# A minibinder against a C1q domain-containing protein

Target, a C1q domain-containing protein from Clupeocephala (possibly a single domain of it): MSEEKRRDEKRREEKRREEKRREEKRREENEVFYKIAFSASLSASGESKYTGPFNTEVTLKYTNVFVNTGNAYNSNTGIFTAPIRGVYTFRFSITGHGSDSSTGARLFKNGRHVVIAYCHQPTYSVSTTNGASLLLEVGDVVYVQLFPKSKIFDNGNFYNTFSGQLLFTV

Starting binder, 81 residues: MSRRERFARELEEIGPQELTVAADALQQFMEEEGIDDEEELKEFLDRLAEEGPPEMRRAIRVLRRNAGFLAEYAREQRAQQ

Predicted starting complex, target first:
Amino acid sequence: MSEEKRRDEKRREEKRREEKRREEKRREENEVFYKIAFSASLSASGESKYTGPFNTEVTLKYTNVFVNTGNAYNSNTGIFTAPIRGVYTFRFSITGHGSDSSTGARLFKNGRHVVIAYCHQPTYSVSTTNGASLLLEVGDVVYVQLFPKSKIFDNGNFYNTFSGQLLFTV
Amino acid sequence: MSRRERFARELEEIGPQELTVAADALQQFMEEEGIDDEEELKEFLDRLAEEGPPEMRRAIRVLRRNAGFLAEYAREQRAQQ
């Protein structure tokens, strides 16, 4: 009876230690992916530059990276790739300046559009922003494409931005 | 099927507009109020459902049904700060 009770207590303690190690491993894994965030703009240059118009959708490459924690955003392609399943939030802004072309861009997930930021003003500067929270699977891609025949403007003021972050894993 | 898998399937049924509003409000509440307790989270979600737009109620119910899971994440997040 005393020996049996000691063996039972040892088994419970070993089970608790194993559960604690598993919880600690999960926490460490979540910590690594918990820090997924990026923010970028199209240009850091002080020179005025237009992008577009194009006849088709063109992926915007936000090459001036402010932050890319977790390295899920690729500035050479403009594509965010989800490294872990979870809910992510995204936001993008675009600016047009004195143009007969519209100012529009769409947020895409895996080739399907999610939301659009759109405005059209032939005079002065105009800015529009939009965003969404999305459930992403590992490997899902998110990017912004300039709307066909739209034109956007940038200089050293970072008018055109794209950002996103992991809110929680599932 | 695991809790994570059920939660993910429920989230797939929610449109991005509903999810965006509900999830952003939840994240802001958890960060600003420091909530990591399941019952407090449920109370917040109940208020959000009552005071907010009716079209967000489905997303809020999904989050509420999974409040225990979300509270665990809030505790994990705060422990790492």
């Amino acid at each position: 009876m005393s020996e049996e009770k000691r063996r039972d207590e040892k088994r419970r303690e070993e089970k608790r230690r194993e559960e604690k190690r598993r919880e600690e491993k999960r926490r460490e894994e979540n910590e690594v992916f918990y820090k997924i965030a990026f923010s970028a703009s199209l240009s850091a240059s002080g020179e005025s530059k237009y992008t577009g118009p194009f006849n088709t959708e063109v992926t915007l490459k936000y090459t001036n990276v402010f932050v890319n924690t977790g390295n899920a955003y690729n500035s050479n392609t403009g594509i965010f790739t989800a490294p872990i399943r979870g809910v992510y939030t995204f936001r993008f802004s675009i600016t047009g300046h004195g143009s007969d072309s519209s100012t529009g861009a769409r947020l895409f997930k895996n080739g399907r559009h999610v939301v659009i930021a759109y405005c059209h003003q032939p005079t002065y500067s105009v800015s529009t922003t939009n965003g969404a929270s999305l459930l992403l699977e590992v490997g899902d891609v998110v990017y912004v494409q300039l709307f066909p025949k739209s034109k956007i403007f940038d200089n050293g003021n970072f008018y055109n931005t794209f950002s996103g972050q992991l809110l929680f894993t599932v | 099927m695991s809790r994570r898998e059920r939660f993910a399937r429920e989230l797939e049924e929610i449109g991005p507009q509903e999810l965006t509003v509900a999830a952003d409000a939840l994240q802001q509440f958890m960060e600003e109020e420091g909530i990591d307790d399941e019952e407090e989270l449920k109370e917040f979600l109940d208020r959000l459902a009552e005071e907010g737009p009716p079209e967000m109620r489905r997303a809020i119910r999904v989050l509420r049904r999974n409040a225990g899971f979300l509270a665990e994440y809030a505790r994990e997040q705060r422990a790492q700060q």

The site was a largely hydrophobic surface of target strands, including Val87, Ala132 to Leu135, Leu167 and Phe168, bordered by Val170 and a helix around Glu31. The binder met it with helices 1, 2 and 4. All structures and binding outcomes here are computational predictions, and none came from an assay. Swaps always refer to the binder, and the current lead is the best design up to that point.

## Helices 1 and 2 along the target strands

Mutant 1: Arg4Leu, Glu10Lys, Ala23Lys and Ile60Val in the binder were predicted to weaken binding. No reliable pose emerged. Arg4 had rested on target Val170 and Ala23 had grazed target Leu167, while the other positions made no lasting contact. Lysine may have been too long and charged for that hydrophobic spot, though any of the swaps could have contributed.

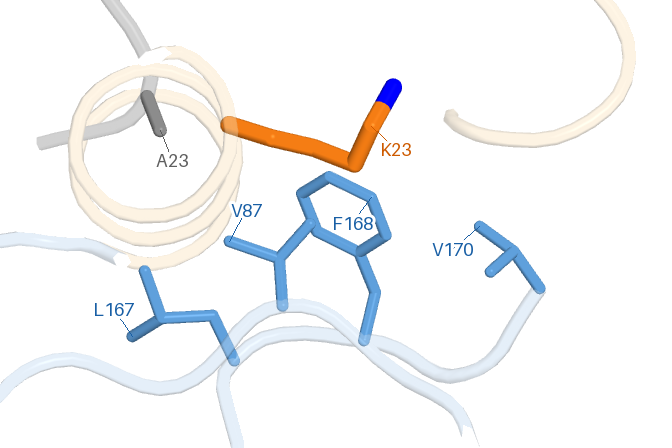
Ala23Lys overlaid on the earlier pose near target Val87, Leu167, Phe168 and Val170, with the old side chain gray, the new one orange and target residues blue. These views use one predicted model apiece and draw its polar contacts as dashes; some don't hold up in repeat predictions, and the text doesn't count them.

After Phe7Leu, Leu19Lys, Thr20Ile and Leu63Asn, the binder was expected to hold on more loosely than the current lead. Its placement became uncertain. Phe7 had packed against target Phe168, which Leu63 brushed, and Leu19 against target Val87, Ser133 and Leu134. Thr20 had hydrogen-bonded to the backbone of target Ser133. Putting a charge into hydrophobic packing and removing a hydroxyl were both plausible costs.

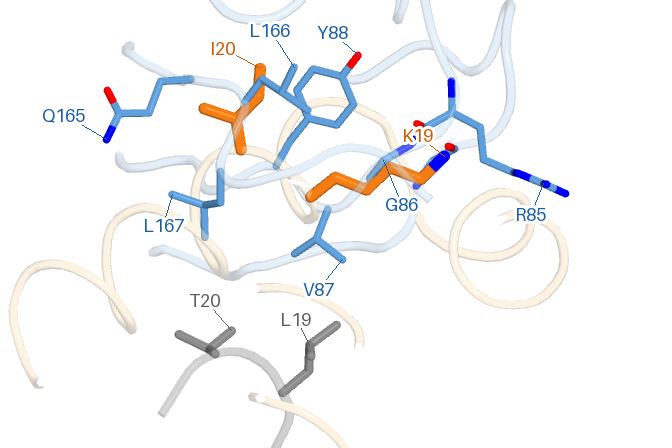
Thr20Ile and Leu19Lys overlaid on the earlier pose, with target Arg85, Val87, Leu136 and Leu167 among the residues drawn.

With Thr20Ser included, the binder was predicted to track the current lead closely. Serine kept the hydrogen bond and packing at target Ser133 but lost the packing on target Ala132, suggesting that threonine's methyl group was dispensable. Thr20 stayed.

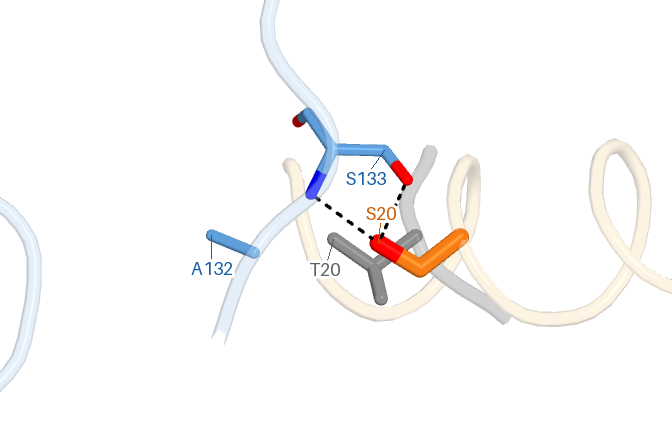
Thr20Ser beside target Ala132 and Ser133.

What Ala23Asp, Asp24Asn and Gln80Asn did was reduce predicted binding. The complex could not be modelled with confidence. Ala23 and Asp24 had both lain lightly against target Leu167, and Gln80 had packed on target Glu31. A carboxylate at 23 may have been hard to bury, but it was not tested alone.

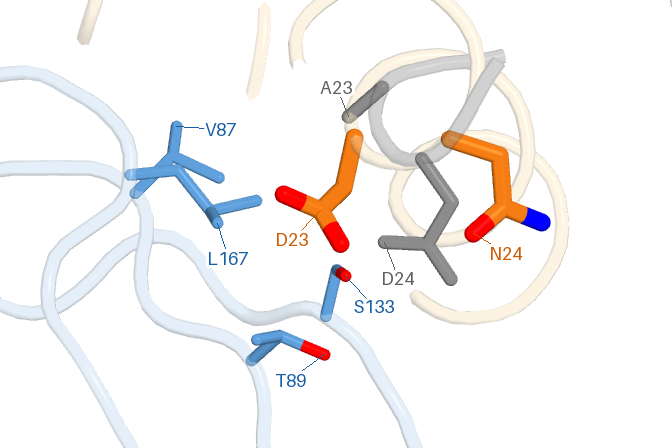
Ala23Asp and Asp24Asn overlaid on the earlier pose near target Val87, Thr89, Ser133 and Leu167.

## Helix 4 and the loop before it

Gly52Gln came out far ahead of the current lead in the prediction. Neither residue at this loop position touched the target steadily, so the contacts did not explain the gain. Glycine is unusually flexible, and replacing it may have steadied the binder's fold. This mutant became the current lead.

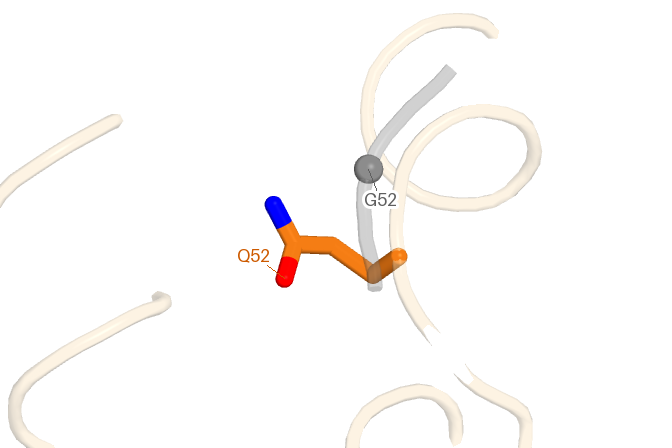
Gly52Gln, with no target residue close enough to draw.

Mutant 6: Met56Ala, Leu63Phe and Gln80Ser in the binder strengthened predicted binding. Leu63 had only grazed target Phe168, whereas the larger Phe63 packed against it. Ser80 rested on target Tyr34, replacing the packing and backbone hydrogen bond that Gln80 had by then made with target Lys35. Position 56 stayed off the interface. Elsewhere, binder Pro16 gained packing on target Leu134, and binder Tyr73 lost a hydrogen bond to target Tyr34. The aromatic pairing was a plausible benefit, though not isolated. All three swaps were carried forward.

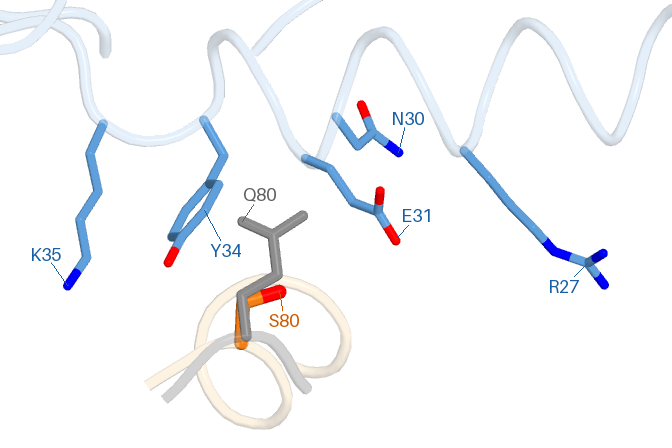
Gln80Ser near target Arg27, Asn30, Glu31, Tyr34 and Lys35.

## The helices around target Phe168 and Val170

After Arg4Leu, Thr20Gly, Ala23Leu and Tyr73Arg, the modelled binder held on far more loosely than the current lead. No dependable pose remained. Glycine removed the hydroxyl facing target Ser133 and tends to destabilize helices. Arginine replaced a ring that had packed on target Phe168 and Thr169. Leucine might also have crowded position 23 or altered the packing of position 4 on target Val170.

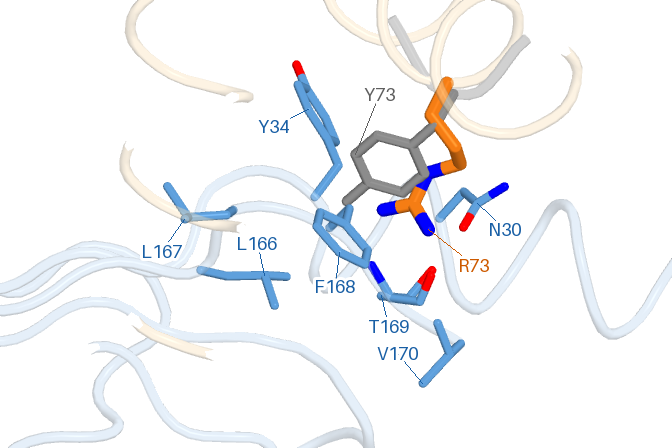
Tyr73Arg overlaid on the earlier pose near target Asn30, Tyr34 and Leu166 to Val170.

With Arg4Leu, Phe7Leu, Tyr73Arg and Ser80Ala included, the binder was expected to underperform the current lead by a wide margin. Its position was again unresolved. Arg4 had touched target Val170, and Ser80 target Tyr34. Phe7 and Tyr73 had both packed on target Phe168, so losing both rings may have left that residue poorly covered.

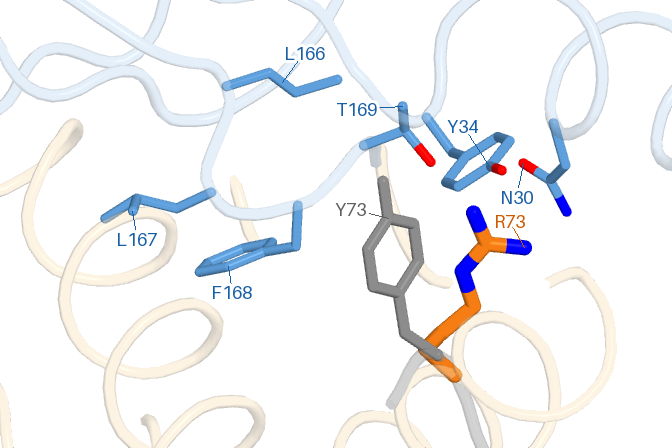
Tyr73Arg overlaid on the earlier pose near target Asn30, Tyr34 and Leu166 to Thr169.

What Arg3Leu did was lower predicted binding. This helix 1 position had no stable target contact before or after, so the contacts offered no explanation. Arg3 was retained.

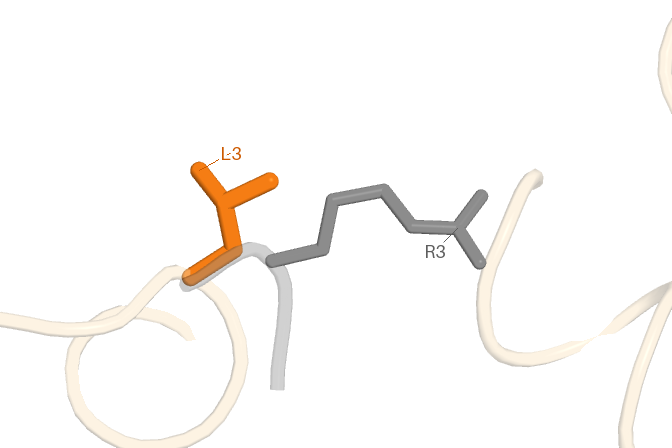
Arg3Leu, with no target residue near enough to show.

## The target-facing side of the bundle

Ala23Val, Ile35Ala, Glu72Gln and Glu76Val together were computed to come out ahead of the current lead. Val23 packed on target Ser133 and Leu167, which alanine had scarcely reached. Glu76 had only brushed target Asn30, but Val76 settled against target Val32 and Phe33. Positions 35 and 72 made no steady contact.

Binder Gln17 and Tyr73 also gained hydrogen bonds to the backbones of target Val114 and Leu167, respectively, and binder Phe69 met target Phe168, while binder Gln27 and Tyr73 each gave up some packing. Compact hydrophobic side chains seemed to suit both valine sites, although the credit belonged to the set. This mutant became the current lead.

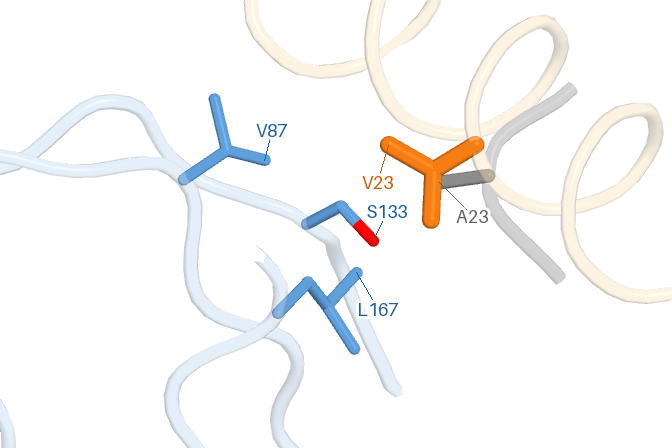
Ala23Val beside target Val87, Ser133 and Leu167.

Mutant 11: Arg4Glu, Leu11Phe, Gln17Phe and Val76Thr in the binder greatly weakened predicted binding. Arg4 had formed a salt bridge with target Glu31 in the current lead, and glutamate lost it while still packing on target Val170. Phe11 made only glancing contact where leucine had packed on target Leu135 and Val170. Phe17 lost the hydrogen bond to target Val114, and the more polar Thr76 merely skimmed target Val32. Every swap gave something up, so none could be singled out.

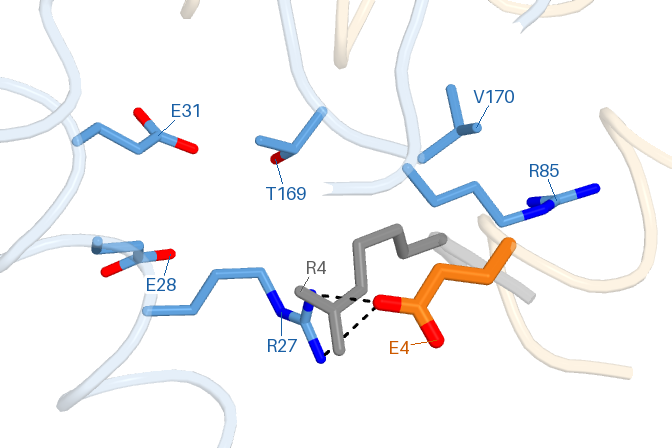
Arg4Glu near target Arg27, Glu28, Glu31, Arg85, Thr169 and Val170.

After Leu26Ala, the binder was predicted to grip far more loosely than the current lead. Leu26, in helix 2, had only just reached target Phe168, and alanine made no steady contact. The effects spread further: binder Gln17 lost its hydrogen bond, Leu19 came off target Leu135, and binder Phe69 came off target Phe168, although binder Gln27 regained target Leu167. Leu26 probably supported the helix arrangement that positioned these side chains.

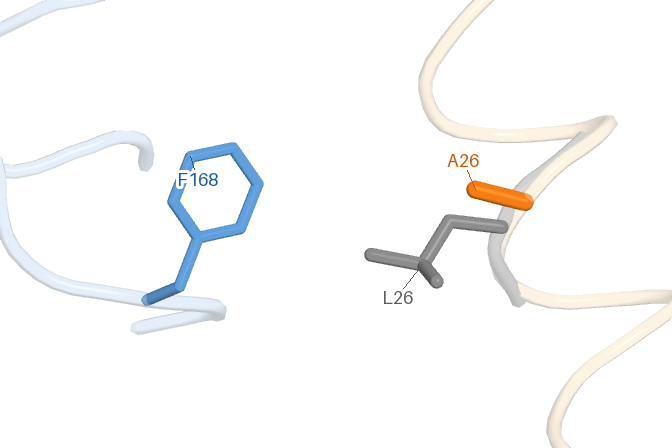
Leu26Ala beside target Phe168.

## The aromatic cluster

With Arg4Leu, Phe63Tyr and Tyr73Val included, the binder was expected to fall well short of the current lead. No convincing pose was found. Leu4 could not form the salt bridge to target Glu31. Valine lacked the ring and hydroxyl of Tyr73, which had packed on target Leu167 and Phe168 and hydrogen-bonded to the Leu167 backbone. Phe63, by now only brushing target Phe168, acquired a hydroxyl that may have been awkward to bury.

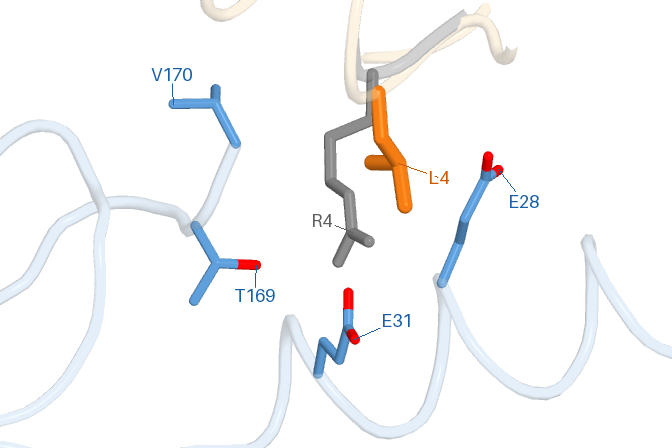
Arg4Leu overlaid on the earlier pose near target Glu28, Glu31, Thr169 and Val170.

What Phe7Gly did was sharply reduce predicted binding. Phe7 had packed on target Phe168 and Val170, and without it the binder had no well-defined pose. This single swap established the position's importance in the model, probably through both hydrophobic packing and the stability of helix 1.

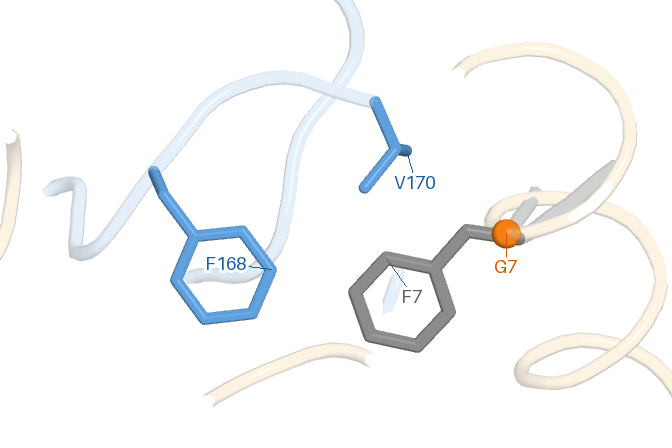
Phe7Gly beside target Phe168 and Val170.

## Position 20 and the surrounding helices

Glu18Asn, Thr20Gly and Val76Glu came out far behind the current lead in the prediction. The binder could not be placed reliably. Glu18 had made no lasting contact, but glycine stripped away the side chain facing target Ala132 and Ser133, and glutamate returned a charge to the position facing hydrophobic target Val32 and Phe33. Either could have hurt.

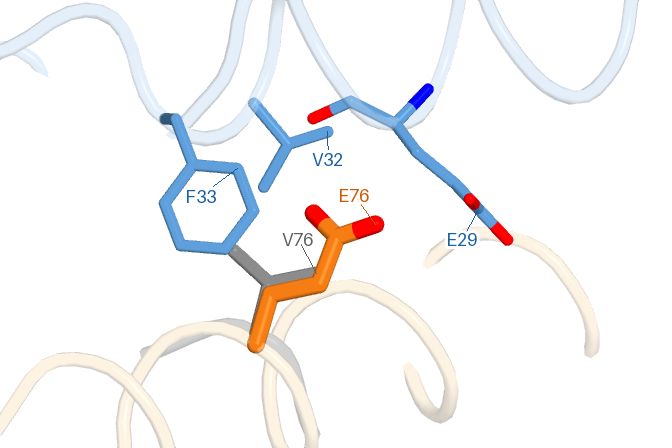
Val76Glu overlaid on the earlier pose near target Glu29, Val32 and Phe33.

Mutant 16: Arg3Leu, Thr20Asp and Tyr73Phe in the binder weakened predicted binding substantially. Asp20 kept the backbone hydrogen bond to target Ser133, added hydrogen bonds to target Thr89 and Ser133, and formed a salt bridge with target Arg91. However, Phe73 lost the hydrogen bond to target Leu167, and binder Gln17 lost its own to target Val114. Leu3 still made no contact and had been unfavorable alone in an earlier lead. Extra polar contacts did not rescue the set, and aspartate's own effect remained unknown.

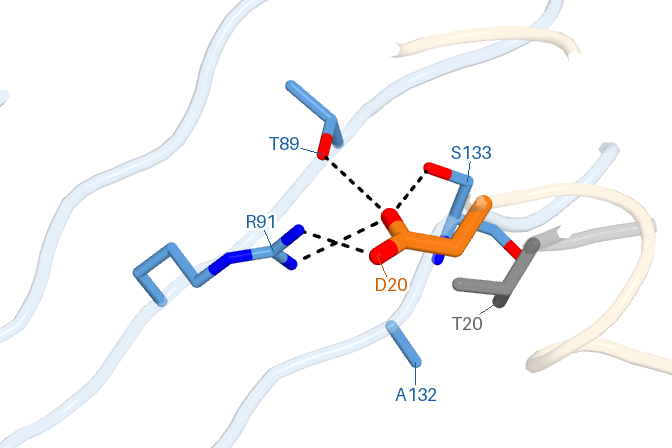
Thr20Asp among target Thr89, Arg91, Ala132 and Ser133.

After Glu40Thr, the binder was expected to hold on about as tightly as the current lead. This helix 3 position stayed clear of the target, and new packing between binder Arg4 and target Glu28 brought no evident benefit. The swap was not kept.

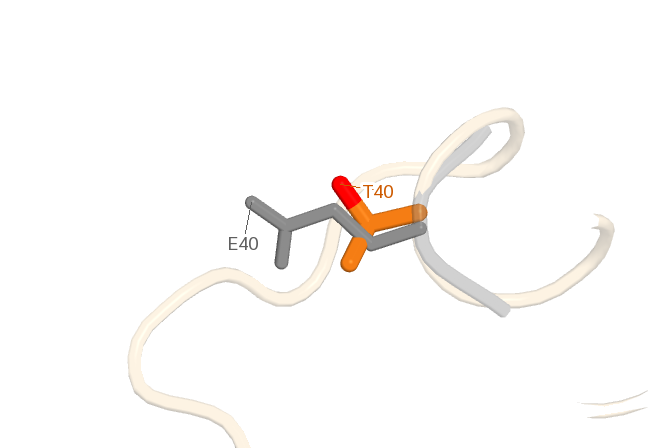
Glu40Thr, with no target residue within drawing range.

With Leu19Ile, Thr20Ala and Tyr73Trp included, the binder was predicted to trail the current lead by a long way. Ile19 kept target Ser133 but lost target Leu134 and Leu135. Ala20 lost the hydrogen bond and hardly reached target Ser133. Trp73 preserved tyrosine's contacts, although binder Leu11, Gln17 and Phe69 each lost one. The changes in helix 2 were the more visible suspects, but the bulkier tryptophan could also have shifted the fit.

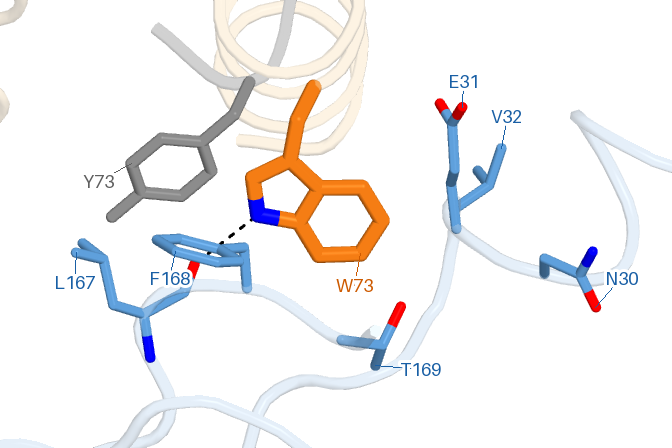
Tyr73Trp near target Asn30 to Val32 and Leu167 to Thr169.

## The interface as a whole

The best design was mutant 10, predicted to bind far better than the start and modelled with a confident interface. It carried Ala23Val, Ile35Ala, Gly52Gln, Met56Ala, Leu63Phe, Glu72Gln, Glu76Val and Gln80Ser.

Final binder: MSRRERFARELEEIGPQELTVAVDALQQFMEEEGADDEEELKEFLDRLAEEQPPEARRAIRVFRRNAGFLAQYARVQRASQ

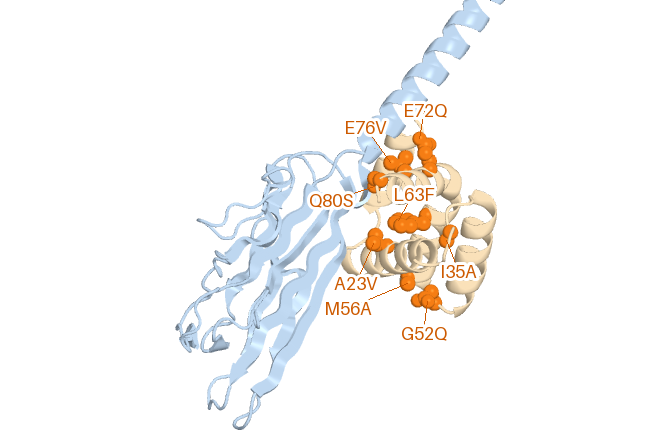
The final complex, with the target pale blue, the binder pale orange and side chains that differ from the start shown as orange spheres.

For this target, the predictions favored hydrophobic cover of Phe168 and Val170, supplied by binder Phe7, Leu11, Phe69, Leu70 and Tyr73. Along target Ser133 to Leu135 and Leu167, they favored leucine at binder position 19, a compact valine at 23, and a small hydroxyl side chain at 20, where threonine and serine performed alike. Binder Val76 covered target Val32 and Phe33. Polar anchors completed the interface: binder Arg4 and Glu12 paired with target Glu31 and Arg85, while binder Gln17 and Tyr73 hydrogen-bonded to target backbone.

The predictions argued most directly against stripping the side chains from binder Phe7 or Leu26. They also favored Gln52 over glycine and Arg3 over leucine, although neither position contacted the target. Charges at binder positions 19, 23, 73 or 76 and loss of the hydroxyl at 20 looked worth avoiding too, but that evidence came only from combined swaps.